# Nanobody mutants against Escherichia coli YecM

The target, protein YecM: MANWQSIDELQDIASDLPRFIHALDELSRRLGLNITPLTADHISLRCHQNATAERWRRGFEQCGELLSENMINGRPICLFKLHEPVQVAHWQFSIVELPWPGEKRYPHEGWEHIEIVLPGDPETLNARALALLSDEGLSLPGISVKTSSPKGEHERLPNPTLAVTDGKTTIKFHPWSIEEIVASEQSA

The starting nanobody, numbered sequentially along its chain: QLQLVESGGGLVQAGGSMRLSCAASGTISDMMVGWHRQAPGKQRELVAKILGNVTVYDDSVKGRFTISRDNTKNTVYLQMNSLKVEDTAVYYCAALDPYRSGRSYWGQGTQVTVSS

Computed backbone of the complex, before any changes:
């Protein structure tokens, strides 16, 4: 089974991975976030053109399986389970999220965020995530926090999300693993 | 222009207890509020913080210190028990709106001195 880094359609994101790993480490240090005990369940891309998303999809279909495809805010978001994971620090991401481009333009085309699972009551997710971040980091210029509760057509679980970003790299926190969310979408 | 005023510091013998108060001039119920301390010649360090009902403590104070809040009085407390000489420091209250980047508020500090 081919490793994702050998797939012709994916060479740009294979080349981008070292940059993302460094940017993620830098962001974590600035936030005072100790990532070692934390569990992350998927990694996500951003692209600027539909054609790029379609090329990456063809690439992921050669080294993994489509887990789900949902329309979110008028555009597809695909999840792929890779046969060989993406290695980032101590995490191995078997699940890659591929959103088609929307109205928001991200400054970098490539790897953009990871999602960390903080199990517990969804109603306290935001407070639990913020409690892990240093006051100094949250006060830095260029650091911002956003919350969301994305809904797919078939989502069944409340899934609030807190995102913290330096504008180029984002760490997101959510109460359920992406596999739990996908399973909940399919059970009805 | 949120203002924070600490009170309750002073001199206490090791093994004793003390309660610090941080009174805010406005609503802090939706802010992250914490106590920090700075011993002479050392960097300021987090002691405890609270957001909603979620609390975080530095390992050196777990089991001895308790942070709490009274939203009707816009006040956050730090109950300090089993005090040690190494707890001697100026204690600062700080408040942060986590959704408004770059905005934090600090009090002037209150001295806590633990004698042997």

All structures and binding outcomes here come from a computational model judging predicted interfaces, not from measurement.

## P98V

Suppose P98V were present. Would this nanobody become a poorer binder of YecM?

Prediction: No, about as good as before.

In the binder's CDR3, Pro98 rests against target Leu130. Valine keeps that contact and adds target Leu138. Elsewhere, binder His36 loses its hydrogen bond to target Asp135, and binder Lys49 lets go of target Ala131, so gains and losses may cancel. The starting design remains the current lead.

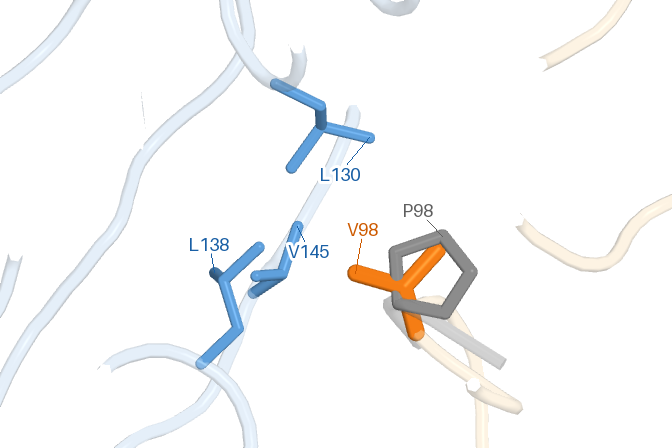
P98V with target Leu130, Leu138 and Val145; close-ups show the old side chain in gray, the new in orange and target residues in blue. Throughout, dashed lines are the polar contacts of just the one model drawn; the text goes by what most predictions agree on, which may be fewer bonds.

## N53S and S104L

Can the mutant carrying N53S and S104L out-bind the current lead?

Prediction: Yes, it can, by a wide margin.

Binder position 53, in CDR2, only grazes target Thr124 with either side chain. In CDR3, Ser104 hardly reaches target Ser139, whereas Leu104 lies against the helical target residues Asp135 and Glu136. Even acidic side chains have carbon stems that leucine can cover. That packing is a plausible explanation, although the two changes arrive together. Both are carried forward.

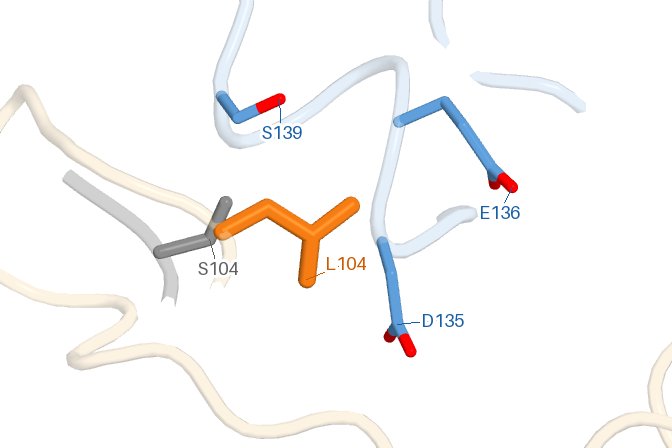
S104L with target Asp135, Glu136 and Ser139.

## L96Y and Y99I

Would you expect L96Y with Y99I to destabilise the complex?

Prediction: Yes, it is likely destabilised severely.

Both changes lie in CDR3. Tyr96 keeps leucine's contact with target Leu138 and hydrogen-bonds to that residue's backbone, but gives up target Asp135. Binder Tyr99 spans target Leu130, Val145 and Thr147, while the smaller isoleucine reaches only Thr147. Binder Leu51 also leaves Leu130. Poorer coverage of this largely hydrophobic patch may contribute, but neither change is tested alone.

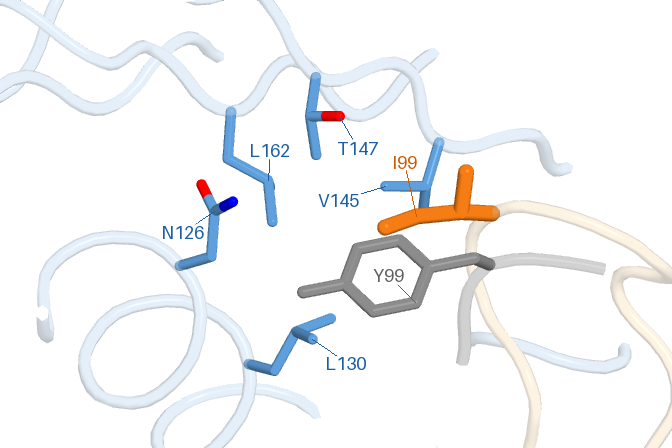
Y99I with target Asn126, Leu130, Val145, Thr147 and Leu162.

## K49N

Could K49N cost the binder some of its grip?

Prediction: Yes, the grip loosens greatly.

Lys49, in CDR2, forms a salt bridge with target Asp135, hydrogen-bonds to the backbone of target Ala131 and Leu133, and leans on Ala131. Asparagine is shorter and uncharged, so it probably cannot do the same work. The mutant cannot be placed reliably on YecM, leaving its contacts unknown. Lysine stays.

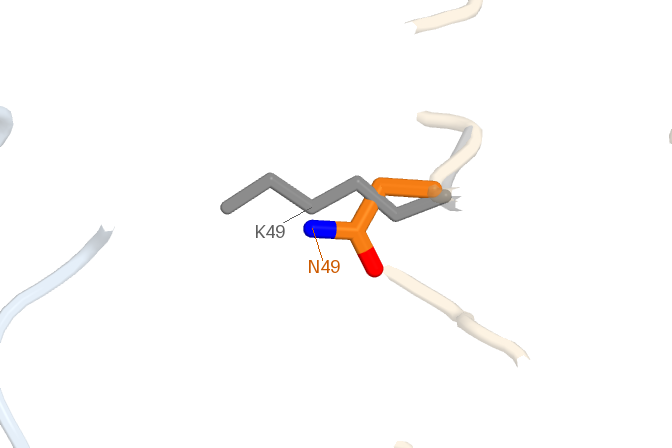
K49N, with the old binder laid onto the new pose and no target residue close enough to draw.

## S53D and L96V

Suppose the binder carried S53D and L96V. Would it bind more poorly?

Prediction: No, about as well as before.

Binder Asp53 loses serine's faint touch on target Thr124. Binder Val96 retains target Asp135 and Leu138 and adds Ser139, while binder Met32 and Pro98 gain packing nearby. These gains may offset the loss of the binder's Lys49 salt bridge and its Val56 contact with target Ala131. Neither change is kept.

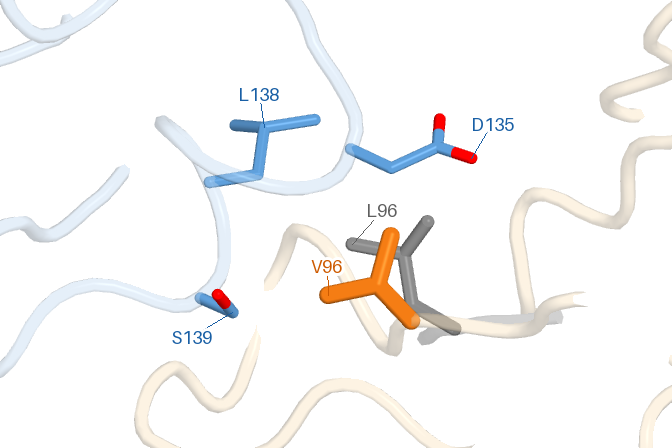
L96V with target Asp135, Leu138 and Ser139.

## L104N

Can the L104N mutant out-bind the current lead?

Prediction: No, it falls short.

Asparagine is close to leucine in size, but polar. It trades this CDR3 position's packing against target Asp135 and Glu136 for a hydrogen bond to target Ser139. Binder His36 and Lys49 also lose hydrogen bonds to target Asp135 and Ala131, respectively. The new bond seems a poor exchange, and leucine stays.

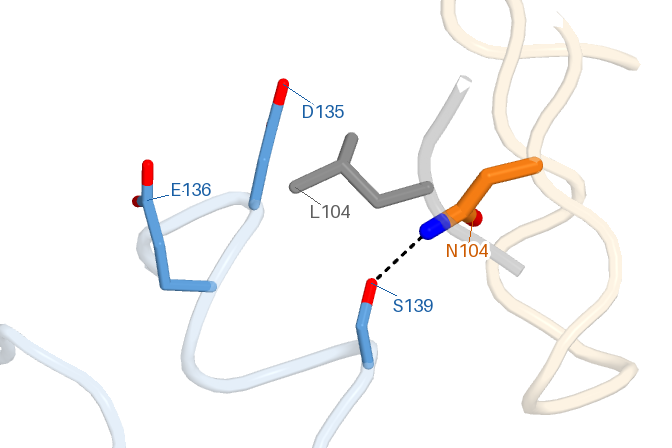
L104N with target Asp135, Glu136 and Ser139.

## R103S

Would you expect R103S to destabilise the complex?

Prediction: No, it is likely stabilised slightly.

Neither the long, positive arginine nor the small, neutral serine makes a lasting contact with YecM from this CDR3 position, so the contacts do not explain the gain. Ser103 joins the current lead.

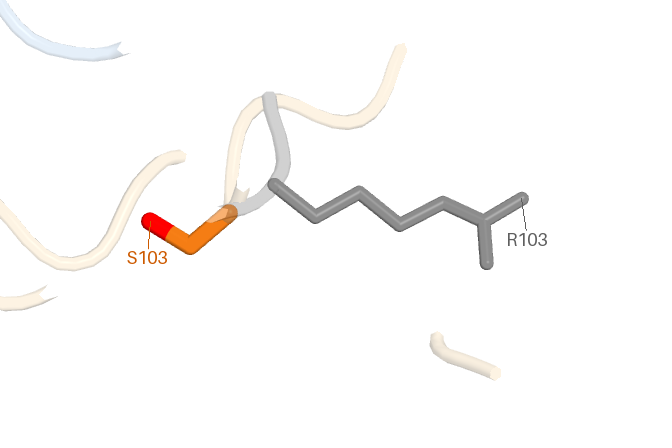
R103S, with no target residue near enough to draw.

## L104T

Could L104T weaken the binder's hold on YecM?

Prediction: Yes, the hold loosens sharply.

Like asparagine, threonine hydrogen-bonds to target Ser139 and gives up leucine's packing. Target Asp135 also loses its bonds to binder His36 and Lys49. New contacts between binder Asp30 and target Lys151, including a salt bridge, apparently cannot compensate. The two polar replacements suggest that position 104 benefits from leucine's nonpolar surface, and the current lead keeps it.

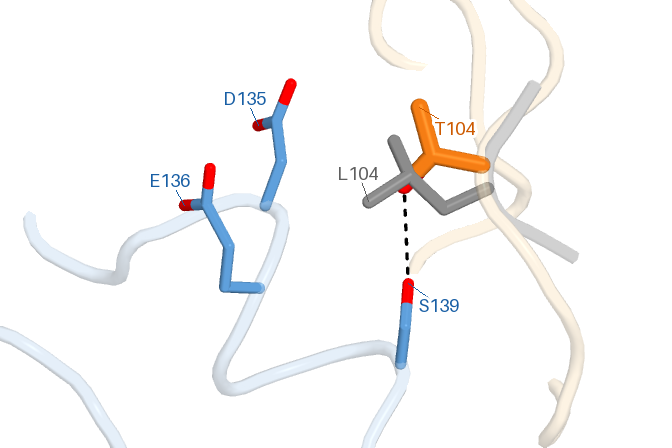
L104T with target Asp135, Glu136 and Ser139.

## G52Y

Suppose G52Y were present. Would the nanobody become a poorer binder?

Prediction: No, a slightly better one.

Gly52, in CDR2, has no side chain and no persistent contact with YecM. Tyrosine just brushes Ala127 on a target helix. Its ring may cover a little more surface, though so faint a contact is thin evidence. Tyr52 is carried forward.

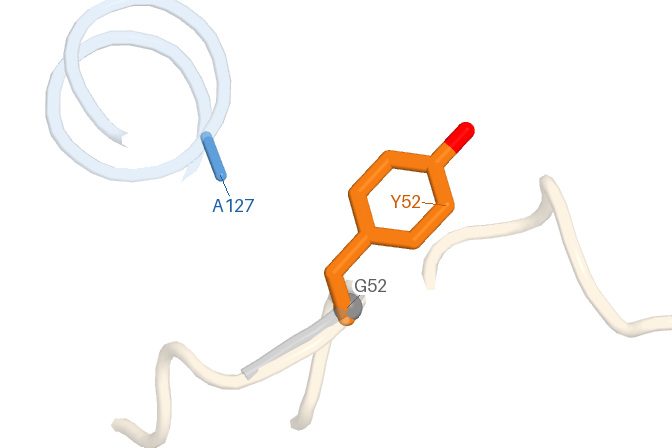
G52Y with target Ala127.

## V54F

Can the V54F mutant bind more tightly than the current lead?

Prediction: No, it falls behind.

Val54, in CDR2, sits against the helical target residues Ala127 and Arg128. Phenylalanine keeps both and adds target Thr124, but binder Met32 loses target Leu130 and binder Leu104 loses target Glu136. The larger ring may shift how the whole nanobody sits, gaining locally at a cost elsewhere. Valine stays.

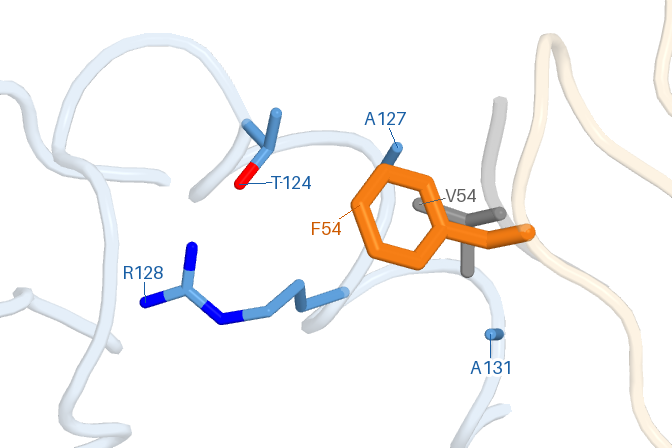
V54F with target Thr124, Ala127, Arg128 and Ala131.

## P98V and Y99F

Would you expect P98V together with Y99F to make the complex less stable?

Prediction: No, it is likely a little more stable.

In CDR3, Val98 keeps proline's contact with target Leu130 and picks up target Val145. Phe99, lacking tyrosine's hydroxyl, releases Val145 but holds target Leu130 and Thr147. The nonpolar pair may suit this patch of helix and strand. P98V alone ties in the starting design, but that different background cannot settle the credit here. Both changes enter the current lead.

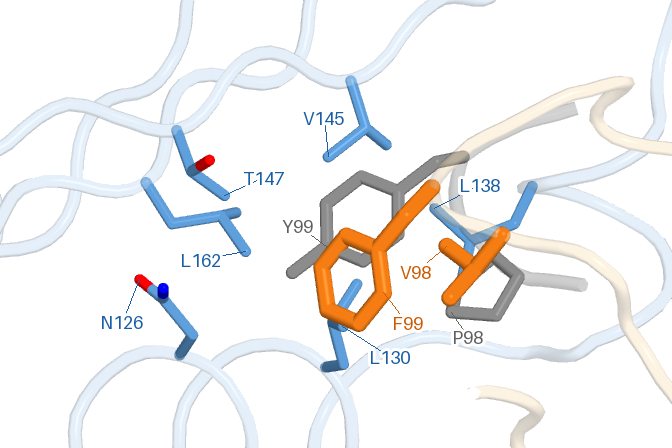
P98V and Y99F with target Asn126, Leu130, Leu138, Val145, Thr147 and Leu162.

## K49F and F99T

Could K49F with F99T cost the binder some grip?

Prediction: Yes, a great deal of it.

Phenylalanine at binder position 49 cannot reproduce lysine's salt bridge to target Asp135 or its hydrogen bond to the backbone of target Leu133. Threonine at 99 removes the ring that covers target Leu130 and Thr147. Either loss could matter, and no dependable pose emerges to show new contacts. Both changes are dropped.

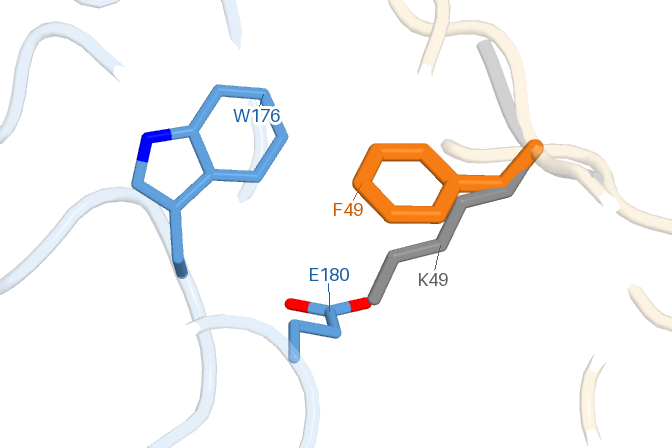
K49F, with the old binder laid onto the new pose and target Trp176 and Glu180 drawn.

## V54M

Suppose the current lead carried V54M. Would it become a poorer binder?

Prediction: Yes, a much poorer one.

Binder Val54 now meets target Thr124, Ala127 and Arg128, while methionine retains only Ala127. Binder Leu51 loses Ala127, and binder Lys49 exchanges target Ala131 and Leu133 for the backbone of Leu130. Taken with V54F, this suggests that a compact side chain seats CDR2 better against the helix. Valine is retained.

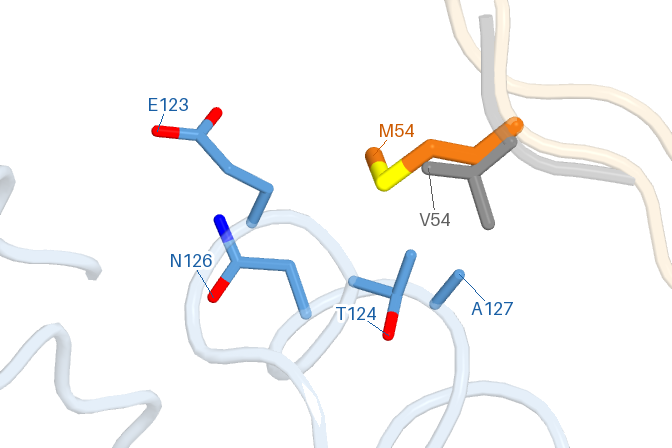
V54M, with the old binder laid onto the new pose and target Glu123, Thr124, Asn126 and Ala127 drawn.

## M32K and R100S

Can the mutant with M32K and R100S out-bind the current lead?

Prediction: No, it binds less well.

Met32, in CDR1, lies against target Leu130. Lysine instead hydrogen-bonds to the backbone of target Leu130 and Leu133 and forms a salt bridge with target Asp135, while binder Lys49 loses its own. The two lysines may compete for one acidic partner. Position 100, in CDR3, has no regular target contact either way, but its effect is not separated. Neither change is kept.

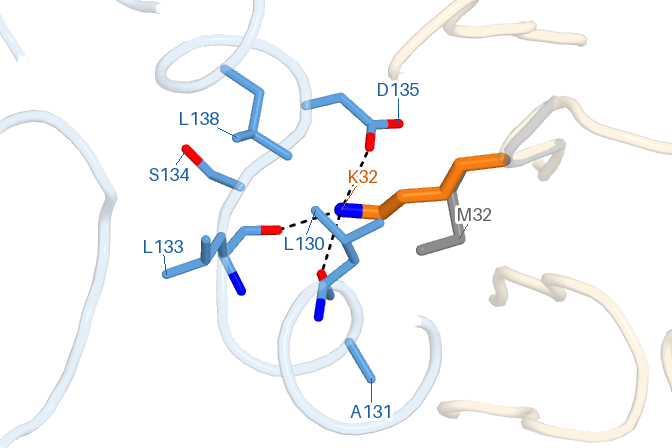
M32K with target Leu130, Ala131, Leu133, Ser134, Asp135 and Leu138.

## L96F and L104P

Would you expect L96F with L104P to destabilise the complex?

Prediction: Yes, it is likely far less stable.

Between them, these CDR3 leucines cover target Asp135, Glu136 and Leu138. Phenylalanine may crowd that site, and proline may distort the loop while removing leucine's reach. Both ideas remain guesses, because the changes come together and the mutant has no trustworthy pose. The leucines stay.

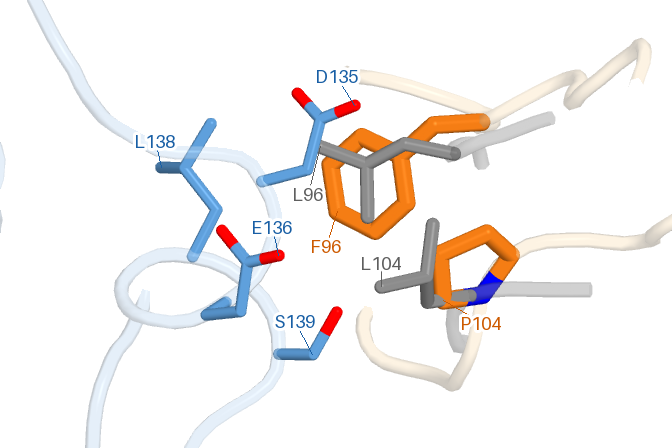
L96F and L104P with target Asp135, Glu136, Leu138 and Ser139.

## Y52V and V56M

Could Y52V with V56M loosen the binder's grip?

Prediction: Yes, the grip weakens.

In CDR2, Val52 loses tyrosine's light touch on target Ala127, while Met56 contacts target Ala131 as valine does. Binder Val54 loses target Arg128, although binder Lys49 gains a hydrogen bond to the backbone of target Leu130 and binder Phe99 reaches target Val145. CDR2 may sit less snugly, but neither change can be singled out, and both are dropped.

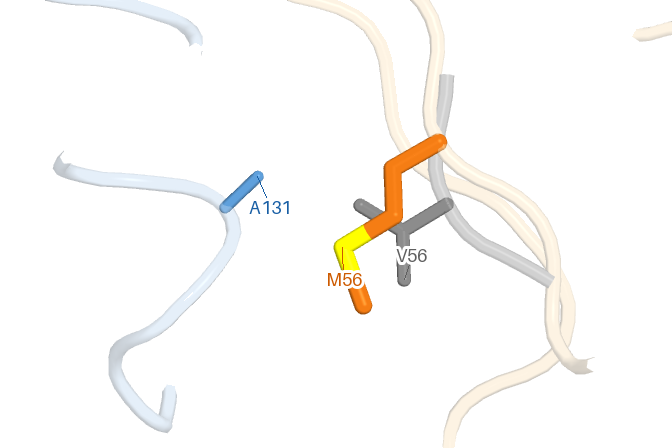
V56M with target Ala131.

## The overall best design

The best design carries G52Y, N53S, P98V, Y99F, R103S and S104L. It is predicted to bind far better than the start, with a confidently modelled interface.

Its sequence: QLQLVESGGGLVQAGGSMRLSCAASGTISDMMVGWHRQAPGKQRELVAKILYSVTVYDDSVKGRFTISRDNTKNTVYLQMNSLKVEDTAVYYCAALDVFRSGSLYWGQGTQVTVSS

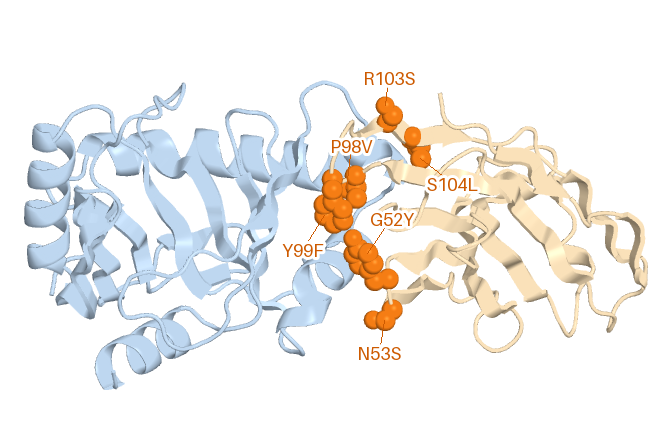
The whole final complex, with the target pale blue, the binder pale orange and side chains that differ from the start as orange spheres.

## What does YecM want from a binder?

The predictions favor a polar centre surrounded by nonpolar packing. Binder Lys49 and framework His36 engage target Asp135, with Leu96 and Leu104 packed around it. Binder Met32, Val98 and aromatic Phe99 cover target Leu130, the last two reaching target Val145 and Thr147. Binder Leu51, Val54 and Val56 line the target helix from Thr124 to Ala131.

The clearest things to avoid, by these predictions, are losing the binder's Lys49, making position 104 polar and enlarging Val54. Paired changes caution more tentatively against an aromatic residue at 96, removing the ring at 99 and placing a second lysine at 32.